# Fitting an antibody to an S49 peptidase domain

How does one binder satisfy both greasy and charged chemistry? This site, on a peptidase S49 domain-containing protein from a marine metagenome, sets aliphatic side chains and tyrosines beside glutamates, lysines and an arginine. Covering the nonpolar groups is generally rewarding, but taking water away from a charge is costly unless a polar partner replaces it.

The target sequence: MPLRIRRRSSVTIVEIHGVIGNHVKIPEFSRLIDSVAGNQRLKALLLDIASPGGSATGSEVLYRAIYQVAEEKPVYAYVRRMGASDGYYLACAASKV

The starting antibody Fv: VH: QVKLVESGGGVVQPGRSLRLSCEASGFTSSPNRNHWVRQAPGKGLEWVAVIFLKGSNKYYADSVKGRFTISRDNSKNTVFMQMDSLRAEDTAVYYCHRIDPLITAEDQYWGQGTLVTVSS VL: DIQMTQSPSTLSASVGDRVTITCRASQFIAFVLAWYQQKPGKAPKLLIYKASTLHSGVPSRFSGSGSETHFTLTISSLQPDDVATYYCQEYLFPPGTFGQGTKVEIK

Folding the sequences together gives this model.
């Protein structure tokens, strides 16, 4: 299950597991991010990232989507060890401004 | 050099207004969010308000809702707080606090504070 | 609203002692907790963010742990320079609630 959604106390937790652009489907992720950005009842986004890697193009699309949420809501990432280099791009997007 | 400088504090009577400013210099990153945090003499830290980069998303502590307004002018890298209907309990040092979220290093910055005294 | 409960309110210890301060959130805040040090007349200084990440330039004797609702700040060997008031803050949600503070003193 490459994208899983949990909600806890107005926080949306998105689990990102697997290869971006393969296991993690870009259109599905983009719709999810858009729904979080548009929902004022959701106060923060947490990303639980465990990825062995992904395409540079897929990572950049996800980076931009996450960046837009961060302009209006807190976005925080927890990077698991299994995909540190590629998961680093997503984690960096979530915190970089 | 990254720096936050607060201004606009002073002594005023209850019911009057003040406008605080927080000017940021040396910052290049976005998005960011800016807070006002206050500390009454001898007391702990109390969060007051936050504004996000776009400026449309703002939140207030219940103790100041309806009286205080946070705003920003991104062309001047300045955050403001208009404080109306001031009360004695608003007496505090007001700090500007900025968070630039990063995954590997979270940058946070504090100004030196500006004193607001509300007394008859 | 989230309440942040810090304990103890005052702590006295000797130089070299291991010091532990706790902070408990009234609801889930994941790992989004910061620790600050404040000396009289100064703005707070960030020590730890995301519960356990040491801020740049902070001595390695400071460490943080915990997640979800229960968090600790530890000073492994208390030094005279560590005399200060310490605050936790959740910053997951607006607002960004602070604990009541812990004053650390040397005997």

All structures and binding effects here are model predictions, and experiments might show something different. Numbering runs sequentially along each chain. Antibody residues are labelled heavy or light, and unlabelled residues belong to the target. Each mutant is built on the best design so far, the parent.

## 1. Heavy P31V/R33E

Relative to the parent, heavy P31V/R33E is predicted to disfavor complex formation. In the parent's CDR-H1, heavy P31 rests against Y67 and A70, while heavy R33 lies on P74 and hydrogen-bonds to Y76. Reversing a charge near E71 and E72 may be costly, but the mutant cannot be placed reliably enough to tell.

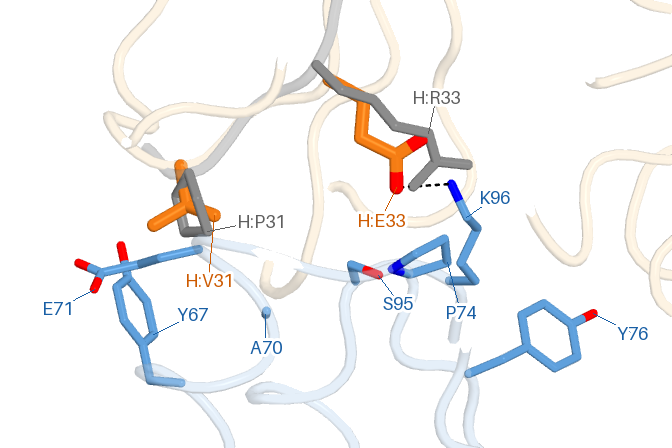
Heavy P31V/R33E near Y67, A70, P74 and Y76, with old side chains gray, new ones orange and target residues blue. The close-ups each come from a single predicted structure, whose polar contacts are dashed; the text counts only contacts that most of the models share.

## 2. Heavy I103M/light K50L

The heavy I103M/light K50L change increases predicted affinity, and both substitutions are kept. In CDR-H3, methionine trades isoleucine's contacts around A77 and C92 for Y63, L90 and A93, plus a backbone hydrogen bond with A91. In CDR-L2, a lysine that grazed Y76 becomes a leucine lying against Y76 and Y89. Either could improve the nonpolar fit.

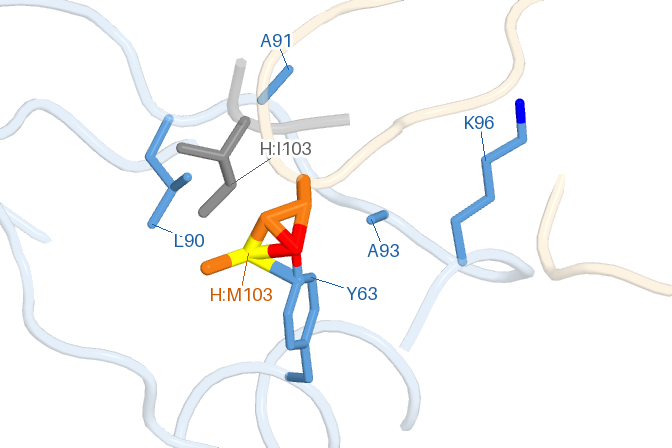
Heavy I103M near Y63, L90, A91 and A93, with the old binder overlaid on the new pose.

## 3. Heavy P31V/light F28W

Heavy P31V/light F28W performs better than the parent in the model and replaces it. Valine keeps proline's contacts with Y67, A70 and E71. In CDR-L1, tryptophan holds R8 and I13 and exchanges L46 for V11; its broader ring may cover these strand residues better. With valine tolerated here, heavy R33E becomes the likelier culprit in mutant 1.

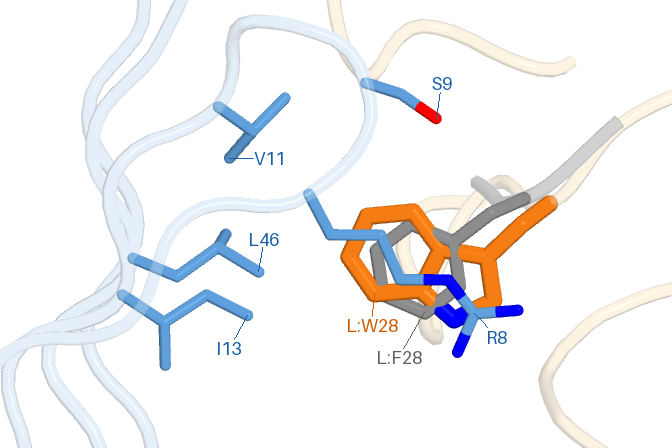
Light F28W beside R8, V11, I13 and L46.

## 4. Heavy L53N/light Y91Q

For heavy L53N/light Y91Q, the prediction is a probable wash, so the parent stays. Heavy 53 keeps its backbone hydrogen bond with E71, and light 91 keeps one to Y76 despite losing its ring contact. Bonds made through the backbone may explain why both positions accept an amide side chain.

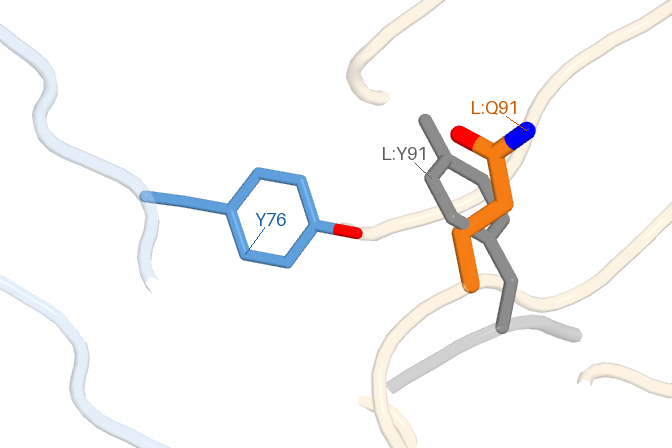
Light Y91Q beside Y76.

## 5. Heavy S29N/L53I

Heavy S29N/L53I seems to leave modelled complex formation unaffected and is not kept. Heavy 29 only brushes Y67 either way. Isoleucine at heavy 53 still touches E71 but loses the backbone hydrogen bond, perhaps offset by a new salt bridge from heavy K54 to E71.

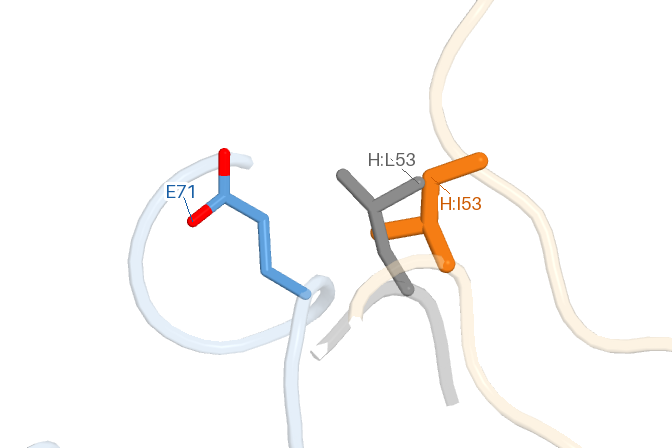
Heavy L53I beside E71.

## 6. Heavy F52H/light F31I

The heavy F52H/light F31I change decreases predicted affinity. Histidine still meets E72, K73 and P74, and isoleucine still meets Y78, so the contacts do not explain the loss. Both substitutions give up a phenyl ring, whose broad nonpolar face may matter.

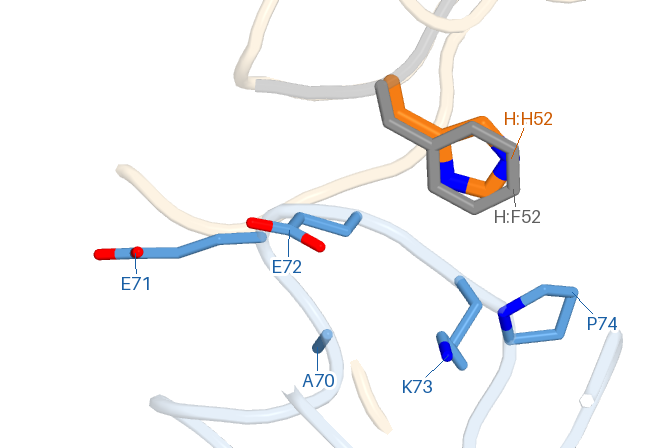
Heavy F52H against E72, K73 and P74.

## 7. Heavy F52L/light F31V

Heavy F52L/light F31V is computed to perform worse than the parent. Valine retains Y78, but leucine loses P74 and only skims E72 and K73. The antibody shifts, separating heavy V31 from A70 and heavy R33 from P74. Hydrophobicity alone may not replace phenylalanine's flat shape.

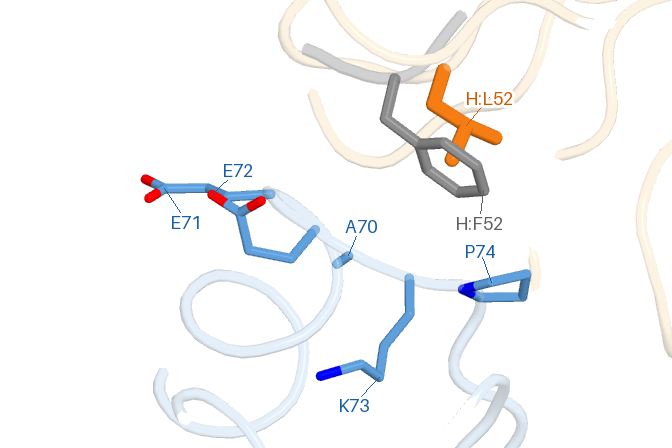
Heavy F52L near E72, K73 and P74.

## 8. Light Y91W/L92W

For light Y91W/L92W, the prediction is a large impairment. In the parent, both CDR-L3 residues lie against Y76, and light L92 also reaches V11. Two tryptophans may overcrowd this spot, though there is no trustworthy mutant pose to check.

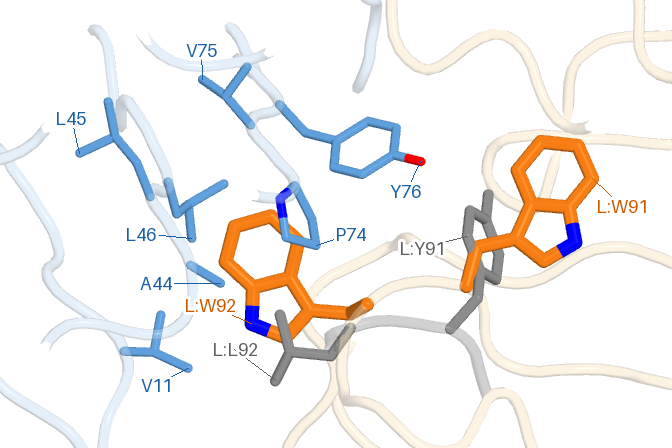
Light Y91W/L92W near V11, A44 and Y76.

## 9. Heavy V31W/F52Y

Relative to the parent, heavy V31W/F52Y seems to disfavor the modelled complex. Tryptophan keeps Y67 and A70 but loses E71, which tyrosine adds to the existing contacts of heavy 52. Elsewhere, light F31 leaves Y78. The extra bulk may disturb the fit, but neither substitution can be blamed alone.

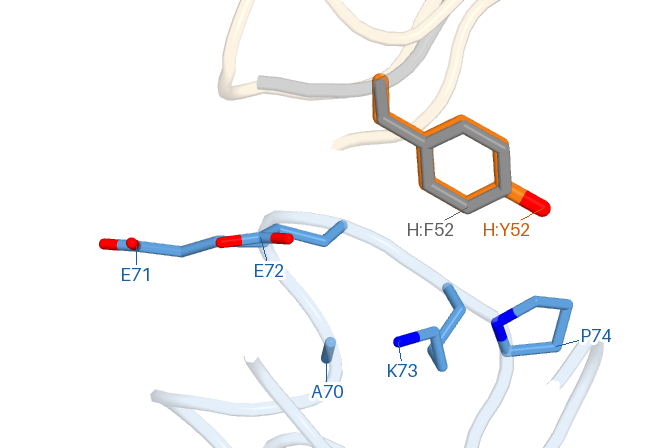
Heavy F52Y against E71, E72, K73 and P74.

## 10. Heavy M103I/light L50K

The heavy M103I/light L50K change leaves predicted affinity about the same, and the parent stays. Methionine makes only glancing contacts in this parent, whereas isoleucine meets I66 and A77. Lysine swaps leucine's Y76 contact for a hydrogen bond to the A77 backbone. Since this undoes mutant 2, that pair's advantage appears to depend on its surroundings.

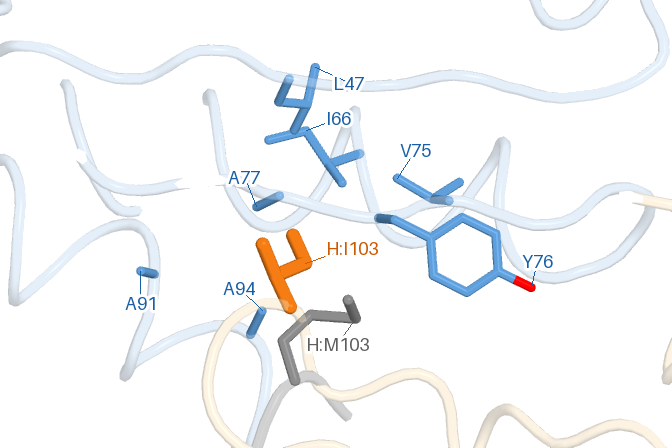
Heavy M103I near I66, A77 and A91.

## 11. Heavy L102F/light W28P

Heavy L102F/light W28P performs far worse than the parent in the model. Heavy 102 moves from Y67 to I66 and A91. Proline at light 28 scarcely reaches R8 and abandons V11 and I13. Losing that aromatic cover is a plausible cause, although the phenylalanine may contribute.

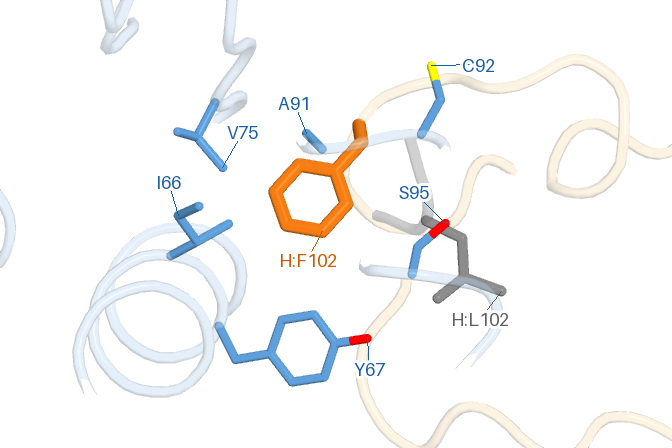
Heavy L102F near I66, Y67 and A91, with the old binder overlaid on the new pose.

## 12. Light A30G/V32P

For light A30G/V32P, the model points to a probable impairment. Glycine loses a faint touch on L46, while proline reaches L46 and keeps Y76. However, the salt bridge from light E68 to R8 breaks, and light L92 leaves Y76. Both substitutions alter backbone flexibility, which may unsettle CDR-L1 and its neighbors.

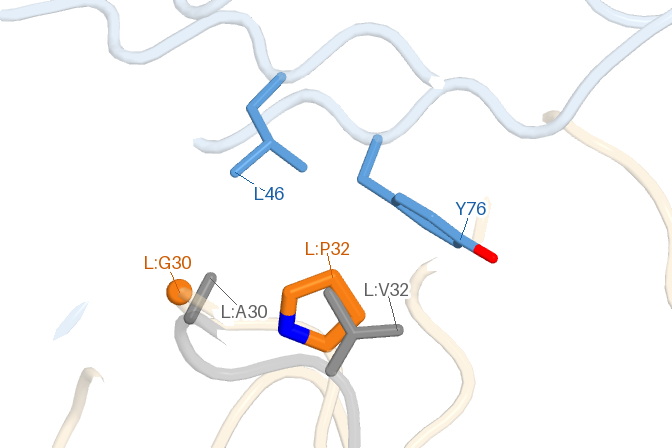
Light A30G/V32P beside L46 and Y76.

## 13. Heavy M103I/light W28F

Heavy M103I/light W28F is expected to disfavor complex formation. Isoleucine settles against Y63 and I66, while the smaller ring at light 28 keeps R8 and I13 but loses V11. Because heavy M103I also appears in the neutral mutant 10, suspicion falls on removing the tryptophan.

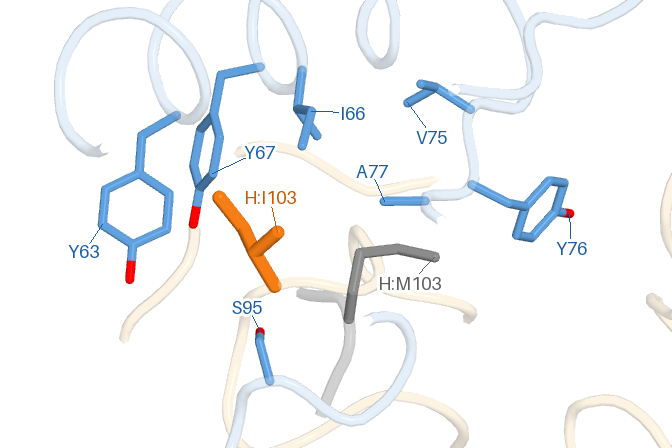
Heavy M103I near Y63, I66 and A77.

## 14. Heavy P101Q/E106L

The heavy P101Q/E106L change increases predicted affinity and becomes the parent. Glutamine keeps Y67 and A70 and adds I66. Leucine replaces a glutamate that had no steady partner and lies against Y76. The pose adjusts, bringing heavy M103 onto Y63 and into a backbone hydrogen bond to Y67. Together, the pair may help CDR-H3 bury more nonpolar surface.

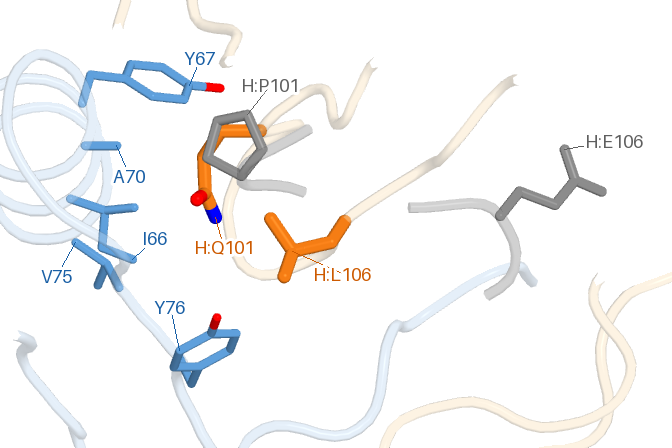
Heavy P101Q/E106L near I66, Y67, A70 and Y76.

## 15. Heavy R33P/N57S

Heavy R33P/N57S is predicted to perform worse than the new parent. Serine preserves the hydrogen bond to the E72 backbone, but proline loses arginine's hold on P74 and Y76. The antibody shifts, and heavy Q101 gives up its packing on the helix. As in mutant 1, removing the arginine looks costly.

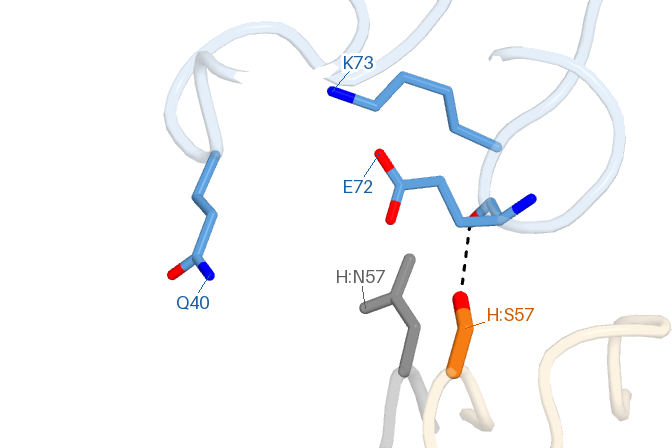
Heavy N57S near Q40, E72 and K73.

## 16. Heavy R33P/N57L

For heavy R33P/N57L, the prediction is a severe impairment. The arginine contacts vanish again and the pose moves. Leucine touches E72 but has no side-chain donor for its backbone. Only heavy 57 differs from mutant 15, so that missing hydrogen bond plausibly explains the steeper drop.

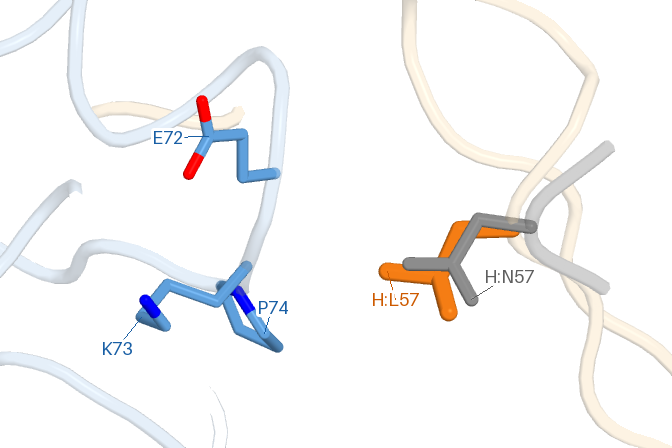
Heavy N57L near E72, K73 and P74, with the old binder overlaid on the new pose.

## 17. Heavy N57Y/light V32W

Heavy N57Y/light V32W seems to strongly disfavor the modelled complex. Tyrosine touches E71 and hydrogen-bonds to E72, though no longer to its backbone, and tryptophan reaches beyond Y76 to L46 and L90. Yet the antibody shifts, heavy V31 leaves A70, and heavy L53 loses its backbone bond with E71. The larger rings may gain contacts at their neighbors' expense.

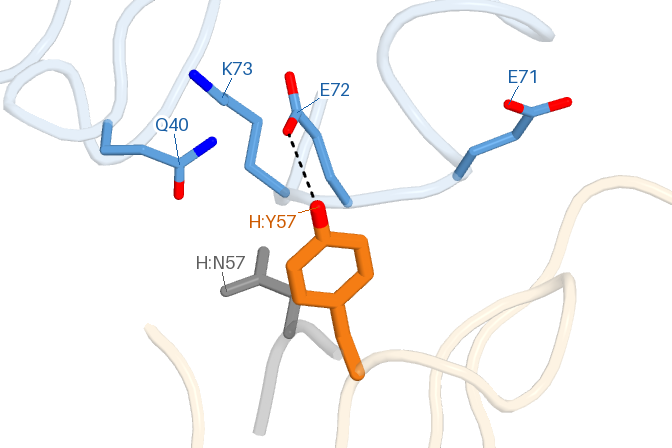
Heavy N57Y near Q40, E71, E72 and K73.

## What the target wants

The best design is mutant 14, carrying heavy P31V/P101Q/I103M/E106L and light F28W/K50L. It is predicted to bind far better than the starting antibody, with moderate confidence in the modelled interface.

Its sequence: VH: QVKLVESGGGVVQPGRSLRLSCEASGFTSSVNRNHWVRQAPGKGLEWVAVIFLKGSNKYYADSVKGRFTISRDNSKNTVFMQMDSLRAEDTAVYYCHRIDQLMTALDQYWGQGTLVTVSS VL: DIQMTQSPSTLSASVGDRVTITCRASQWIAFVLAWYQQKPGKAPKLLIYLASTLHSGVPSRFSGSGSETHFTLTISSLQPDDVATYYCQEYLFPPGTFGQGTKVEIK

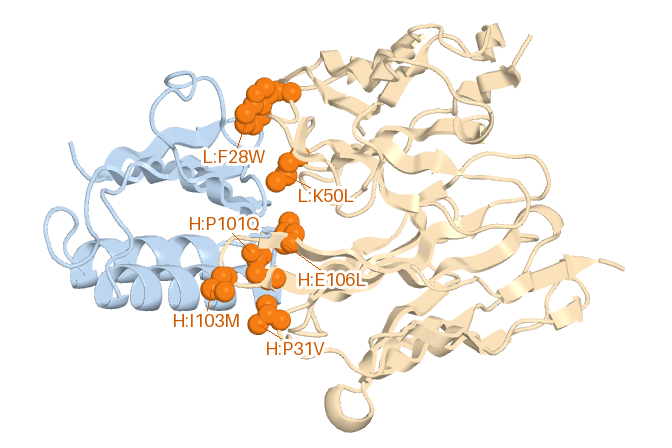
The final complex, with the target pale blue, the binder pale orange and side chains that differ from the start as orange spheres.

On the target's strands, the predictions favor nonpolar cover: tryptophan at light 28 over R8, V11 and I13, and modest aliphatic side chains at light 32, light 92 and heavy 106 around Y76. Along the helix bearing I66, Y67 and A70, they favor valine at heavy 31 and glutamine at heavy 101. From E71 to Y76, they prefer phenylalanine at heavy 52, arginine at heavy 33 and a small hydrogen-bond donor at heavy 57. Heavy 53, heavy 103 and light 50 appear more forgiving.

Because the substitutions come in pairs, most single-position preferences remain inferences. The predictions disfavor designs that put proline into CDR-L1 or heavy 33, remove the donor at heavy 57, or crowd tryptophans around Y76.